# Mutations in a minibinder against a recombinase catalytic domain

## The surface and the starting sequence

The target was a resolvase/invertase-type recombinase catalytic domain-containing protein from a Pseudonocardiales bacterium, possibly one domain of a longer chain. The binder covers a surface with three parts. A helix offers the acids D22 and D25 beside I28 and H32. A strand, D44 to L49, offers a backbone for pairing and the nonpolar side chains I45, L47 and L49. Beyond it lie P53, V54, H56 and R59 in a loop, then G61 and T64 in a helix.

Target sequence: MTANVRPLAFGYLRLSATDPPDVTDQLIAALHAHAYREGLALADIYLDLLDPPVDHPDRSGFCTLMDTLRRYDTCTVLIPTPGHLSRQPDNYAARRTIIEAEAGARLLVIHPAAMSTEQADQ

The binder was a 63-residue minibinder. In the starting model, its Y20 and R13 met D25 on the target helix, while F24 packed against L47. G35 and A37, in the binder's fourth strand, paired through their backbones with target L47 and I45.

Starting binder sequence: MRRRVRYRIEPPRNAGGRWYYQVFVLDEDGRPLFGQAAPRLYPSRAEARREGRRAVARLRRAA

Here is the predicted structure of the unmutated complex.
Amino acid sequence: MTANVRPLAFGYLRLSATDPPDVTDQLIAALHAHAYREGLALADIYLDLLDPPVDHPDRSGFCTLMDTLRRYDTCTVLIPTPGHLSRQPDNYAARRTIIEAEAGARLLVIHPAAMSTEQADQ
Amino acid sequence: MRRRVRYRIEPPRNAGGRWYYQVFVLDEDGRPLFGQAAPRLYPSRAEARREGRRAVARLRRAA
């Protein structure tokens, strides 16, 4: 039996201007390592420096990602942590829904619990 | 009338012993808005730089 075609994947990162450069290196390495581990063909990595505003849909990495996802049947979107989609829960849920329900892509979060809640349990 | 889109290619960076490029689209004030990073890691800085320039060329044709 010949090897199956690997599912297509796209990375997405939201980068802070104040992060040290090695944070970006670690995020890039994590996307590549996880795509390899999951048997995914990583085709592009899209970058935002700021959370894209809703009123500027064609001027962001997220918009570029969504335009790309519409051109394929089933893709995986890779993000390192939920905060790369949004740090605001309502906006995170909205963007997850756009990716999963509207574009029909699978969202794969490498570290889903990396943004632990503050110490409310104390 | 078309607006001129400007791009910035960052110097290649090393991620775990291999190299990658980043390319950013700039706003009218020269501030980076969004971009792309290499979907492959390259064995040398020179290859990553060359591939970054090719990525900019593709973005300019698509704009």

Each candidate below carried one or two mutations in the parent sequence, the best design up to that point. Structures and changes in binding alike were computed by a model, and none was measured in the laboratory.

## A38D

The first candidate replaced the small A38, in the loop after strand 4, with an acid. The modelled interface deteriorated, and the parent sequence was kept. The backbone of A38 had hydrogen-bonded to target H32; in the candidate, the backbone of D38 bonded to target Y36 instead, and the whole binder sat differently. A charged side chain may suit this tight turn beside the helix less well than a small neutral one.

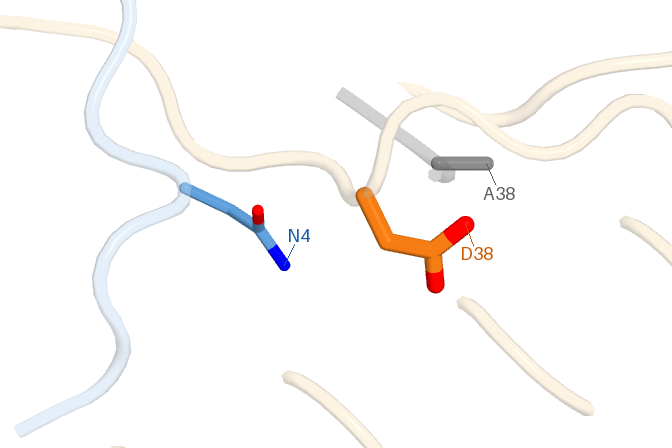
Close-up of A38D, with the old side chain in gray, the new one in orange and target residue N4 in blue, the old binder being laid onto the new pose. Each close-up shows one of several predicted models, with close polar atoms joined by dashes; a bond that most other predictions lack is treated as absent in the text.

## R31Y

Here R31, in the loop before strand 4, became tyrosine. The mutation was predicted to weaken binding severely, so it was not carried forward. R31 had made no lasting contact with the target, whereas Y31 packed against target R71 in a different pose. The new contact evidently did not compensate for the altered docking, but the contacts do not explain why the binder moved.

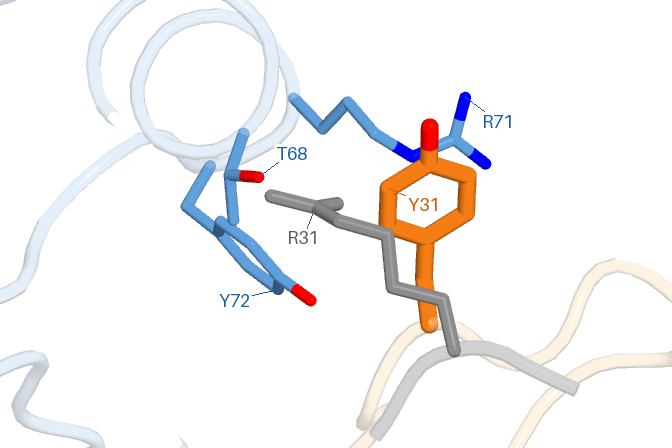
Close-up of R31Y, with target residues T68, R71 and Y72.

## L33H and L41Y

This candidate changed two nonpolar residues: L33 in strand 4 to histidine, and L41 in the following loop to tyrosine. The predicted effect was neutral, and the parent sequence stayed in place. L33 had only grazed target D48 and L49; H33 formed a backbone-to-backbone hydrogen bond with L49. Y41 kept the packing of L41 against target H32. Nearby, F34 gained contact with D48, and the backbone of P39 bonded to H32. These additions brought no predicted benefit, for reasons the contacts leave open.

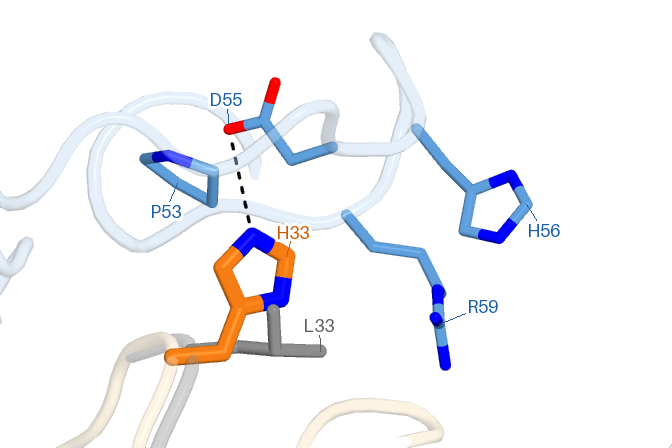
Close-up of L33H, with target residues P53, D55, H56 and R59.

## G35M and P39T

Two mutations were combined: G35M in strand 4 and P39T in the loop beyond it. They were expected to hurt binding badly, and neither was retained. In the parent, G35 paired through its backbone with target L47, and P39 packed against A43 and D44. The candidate had no reliably predicted placement, so its new contacts cannot be read. Methionine's bulk may have disturbed the pairing at G35, but the pair does not show which mutation did the damage.

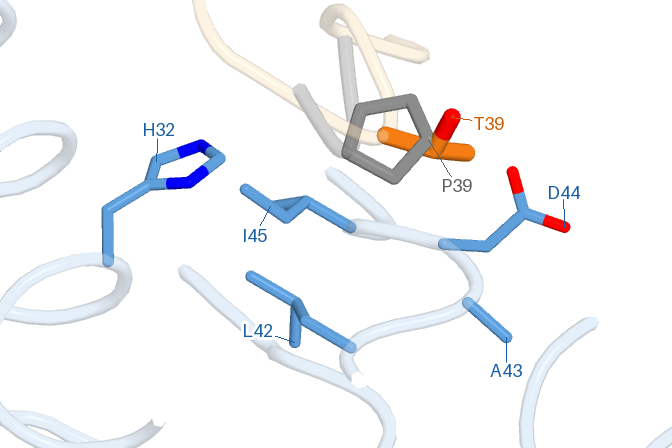
Close-up of P39T, with target residues H32, L42, A43, D44 and I45, the variant being laid onto the earlier design's pose.

## A37W

A37, also in strand 4, was replaced by the much larger tryptophan. The modelled interface deteriorated sharply, and alanine was kept. A37 had paired through its backbone with target I45 while its small side chain packed against I45 and L47. With W37 the model no longer settled on a trustworthy pose. The likely reason is size: a large side chain may not fit where the two strands lie so close.

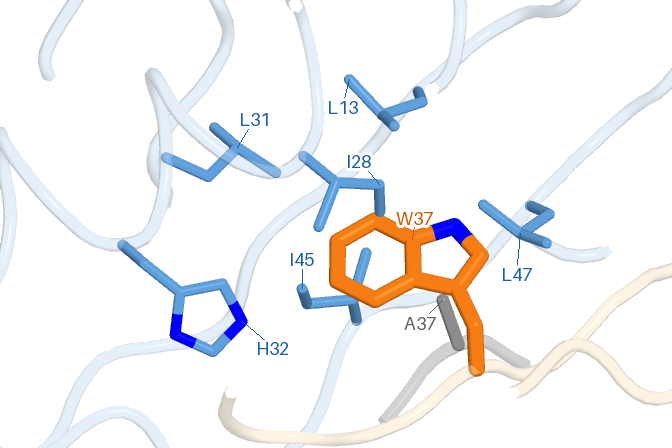
Close-up of A37W, with target residues L13, I28, L31, H32, I45 and L47, the variant being laid onto the earlier design's pose.

## F24W

The next candidate exchanged one aromatic residue for a larger one, F24W, in strand 3. This mutation was predicted to strengthen binding, and it was carried into the parent sequence. F24 had packed against target L47 alone; W24 reached L47, D48 and L49. Around it, L33 now packed on R59, and F34 traded its contact with R59 for one with T64. The broader aromatic surface probably covers more of this largely nonpolar strand.

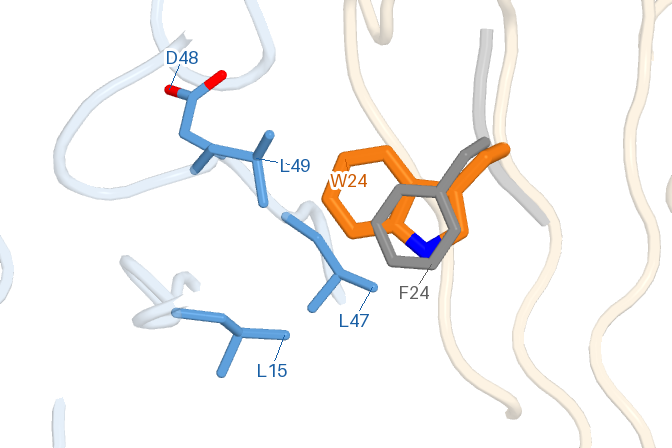
Close-up of F24W, with target residues L15, L47, D48 and L49.

## R2H

R2H altered the loop near the binder's N-terminus. Predicted binding was essentially unchanged, and R2 was kept. Neither arginine nor histidine made a lasting contact with the target, which fits the absence of an effect.

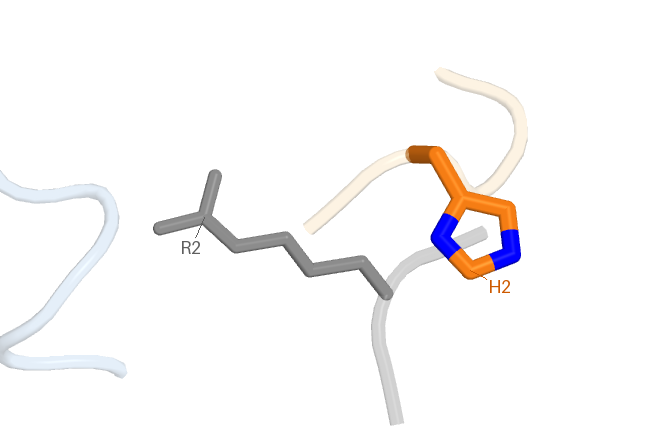
Close-up of R2H, where no target residue is close enough to be drawn.

## F34L and A37Q

Two strand 4 residues changed together, F34 to leucine and A37 to glutamine. A large loss of binding was predicted, and both mutations were dropped. F34 had packed on target S60, G61 and T64, and A37 on I45 and L47, with its backbone pairing to I45. No dependable pose emerged for the candidate. Leucine lacks the aromatic ring, and glutamine is larger and more polar than alanine; either change could be at fault.

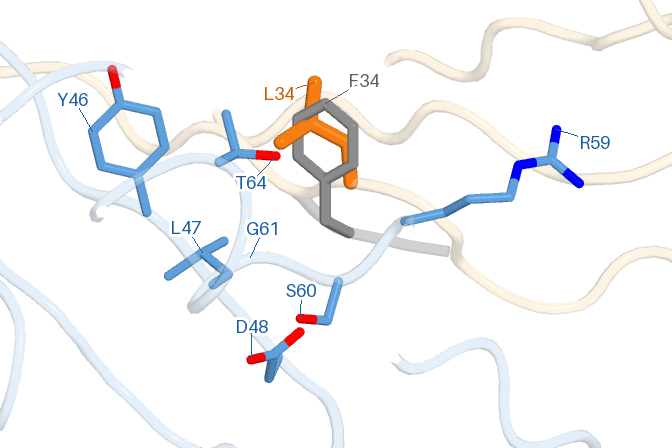
Close-up of F34L, with target residues Y46, L47, D48, R59, S60, G61 and T64, the variant being laid onto the earlier design's pose.

## R31N and Q36H

This candidate paired R31N, in the loop, with Q36H, in strand 4. Together they were expected to help, and both joined W24 in the parent sequence. N31 retained the packing of R31 against target V54. Q36 had packed only on Y46, while H36 packed on both D44 and Y46 and hydrogen-bonded to D44. That polar partnership with an acid is a plausible source of the gain, although the two mutations were never separated. W24 gave up its contact with D48.

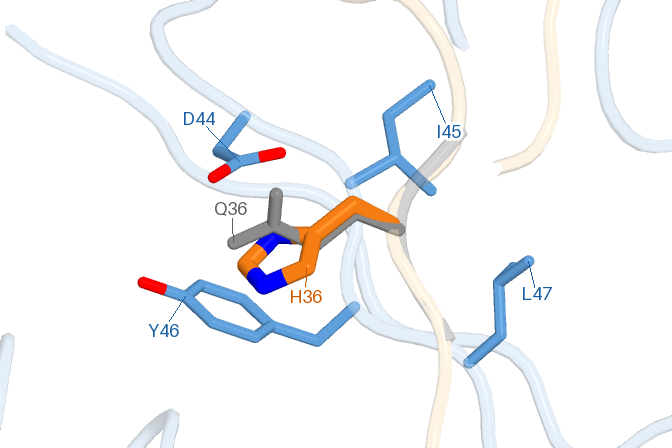
Close-up of Q36H, with target residues D44, I45, Y46 and L47.

## Y20A and N31S

Y20 in strand 3 was cut back to alanine, and N31 became serine. The predicted effect was strongly negative, leaving the parent sequence unchanged. Y20 had hydrogen-bonded to target D25 and packed on D25 and I28; A20 made no lasting contact. S31 likewise lost the packing on V54, P32 lost P53, and the binder shifted. Alanine can supply neither the ring nor the hydroxyl of tyrosine, which may account for much of the loss, though N31S may have contributed.

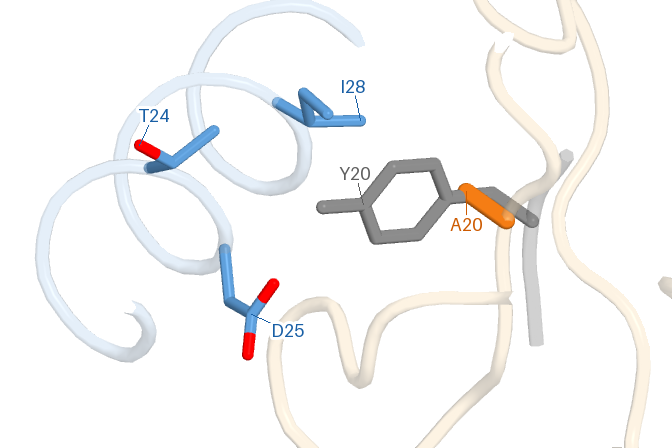
Close-up of Y20A, with target residues T24, D25 and I28.

## D27P

In the loop between strands 3 and 4, D27 was replaced by proline. The modelled interface neither improved nor deteriorated appreciably, and D27 was kept. Its hydrogen bond to target H56 disappeared, leaving P27 with only slight contact there. W24 gained packing on L15, while N31 lost V54 and P32 lost P53. The bond to H56 therefore seems to contribute little to the prediction.

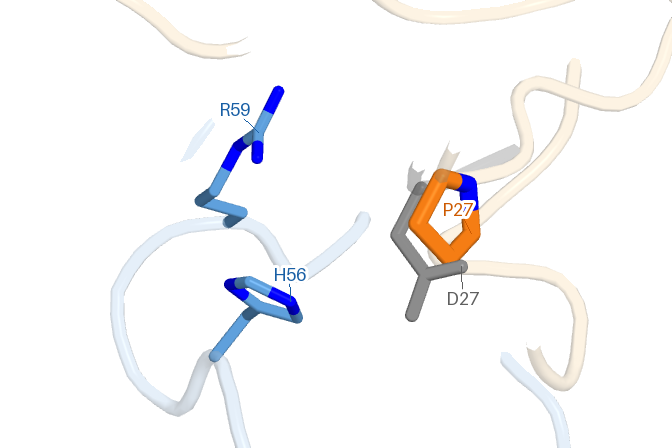
Close-up of D27P, with target residues H56 and R59.

## H36K and A38S

H36 was changed to lysine and A38 to serine. Binding was predicted to stay about the same, so neither mutation was adopted. K36 kept the packing on target D44 and Y46 and replaced the hydrogen bond to D44 with a salt bridge. The backbone of S38 still bonded to H32, and W24 regained D48. A positively charged partner for D44 appears to serve about as well as histidine here, and the small serine preserved the contact made at position 38.

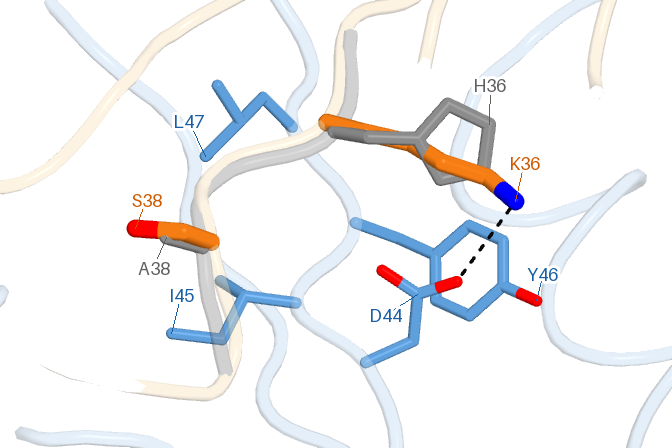
Close-up of H36K and A38S, with target residues D44, I45, Y46 and L47.

## E28D and G35F

One mutation shortened an acid, E28D, in the loop; the other placed a large aromatic side chain in strand 4, G35F. The pair was predicted to weaken binding drastically, and the parent sequence remained. E28 had formed a salt bridge with target R59, and G35 a backbone pairing with L47. The model gave no convincing pose for the candidate. Phenylalanine's bulk may have been incompatible with close strand pairing, but E28D cannot be excluded as a cause.

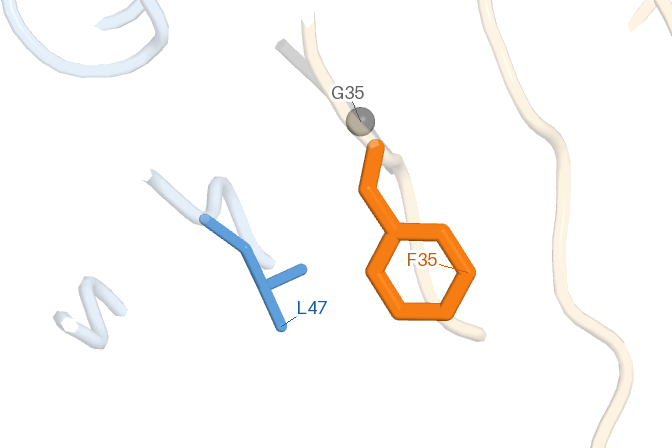
Close-up of G35F, with target residue L47.

## Y20K and L33D

Both mutations introduced charge: Y20K in strand 3 and L33D in strand 4. Together they were expected to hurt binding greatly, and they were discarded. K20 left D25 and I28, instead forming a salt bridge with target D44 and packing on I45. L33 had packed on H56 and R59; D33 only brushed L8 and Y72. The binder had adopted another pose, so one new salt bridge evidently could not make up for the lost arrangement. Which mutation displaced it is unknown.

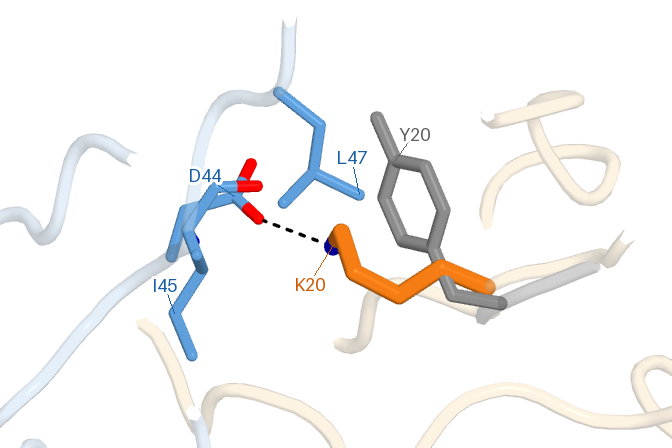
Close-up of Y20K, with target residues D44, I45 and L47, the old binder being laid onto the new pose.

## P39D

P39, in the loop after strand 4, became an acid. The predicted loss was large, and proline was kept. P39 had packed on target L42, A43 and D44; in the candidate's different pose, the backbone of D39 bonded to N91. A charged side chain is probably a poor substitute for proline's nonpolar surface here, particularly beside the acidic D44.

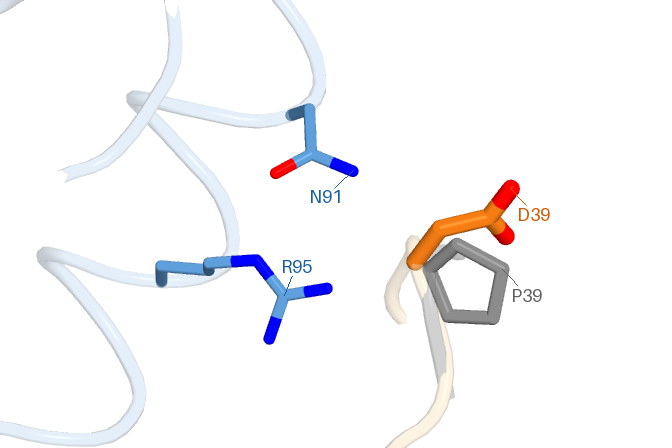
Close-up of P39D, with target residues N91 and R95, the old binder being laid onto the new pose.

## D27H

D27 was exchanged for histidine. The predicted effect was negligible, and aspartate stayed. H27 packed on target H56 but lacked the hydrogen bond that D27 had made. Contact with H56 was thus preserved in another form, consistent with little change.

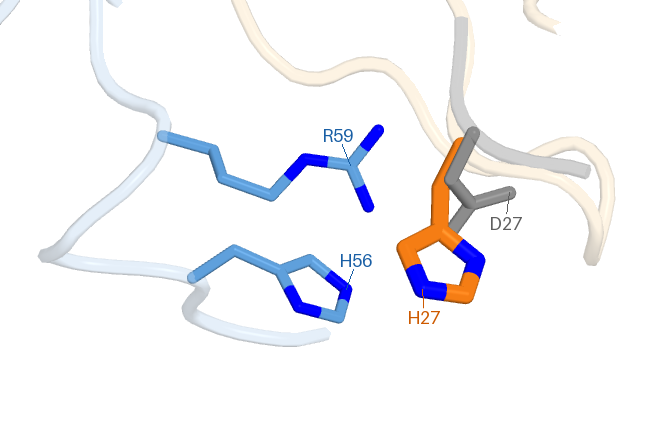
Close-up of D27H, with target residues H56 and R59.

## The best sequence

The best design carried F24W, R31N and Q36H. It was predicted to bind better than the starting sequence, with a confidently modelled interface.

Final binder sequence: MRRRVRYRIEPPRNAGGRWYYQVWVLDEDGNPLFGHAAPRLYPSRAEARREGRRAVARLRRAA

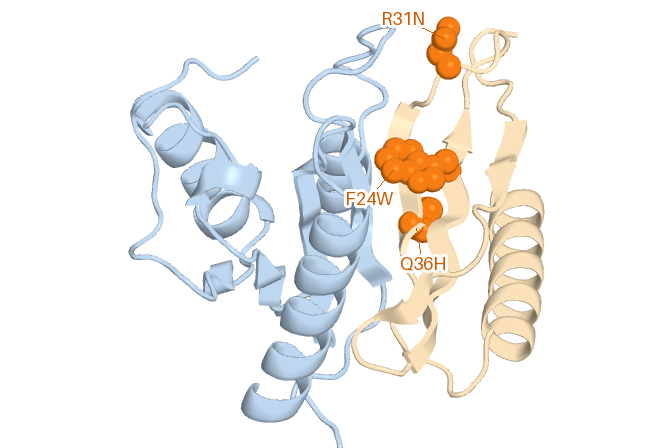
The whole final complex, with the target in pale blue, the binder in pale orange and the side chains that differ from the start as orange spheres.

## What this target wants from a binder

The predictions favor a binder strand lying against target I45 to L47, with small residues where the backbones pair. Tryptophan at 37 was strongly disfavored alone, and glutamine there failed alongside F34L. Glycine at 35 is the safer choice, although both larger replacements were tried only in company.

Position 24 favors a broad aromatic side chain over L47 and L49. Position 20 favors tyrosine, which meets D25 and I28; its two replacements fared badly, each with a second mutation present. At 36, a side chain that can engage D44 is favored: histidine came in with a gain shared with R31N, and lysine held level alongside A38S.

The loop after strand 4 favors a small neutral residue at 38 and proline at 39. Acids should be avoided at both. Position 31 accepted asparagine but not tyrosine, while positions 2 and 27 tolerated the changes tried and offer little predicted leverage. R13 beside D25 and E28 beside R59 place opposite charges together sensibly, but R13 was never varied and E28 never on its own, so their importance remains an expectation.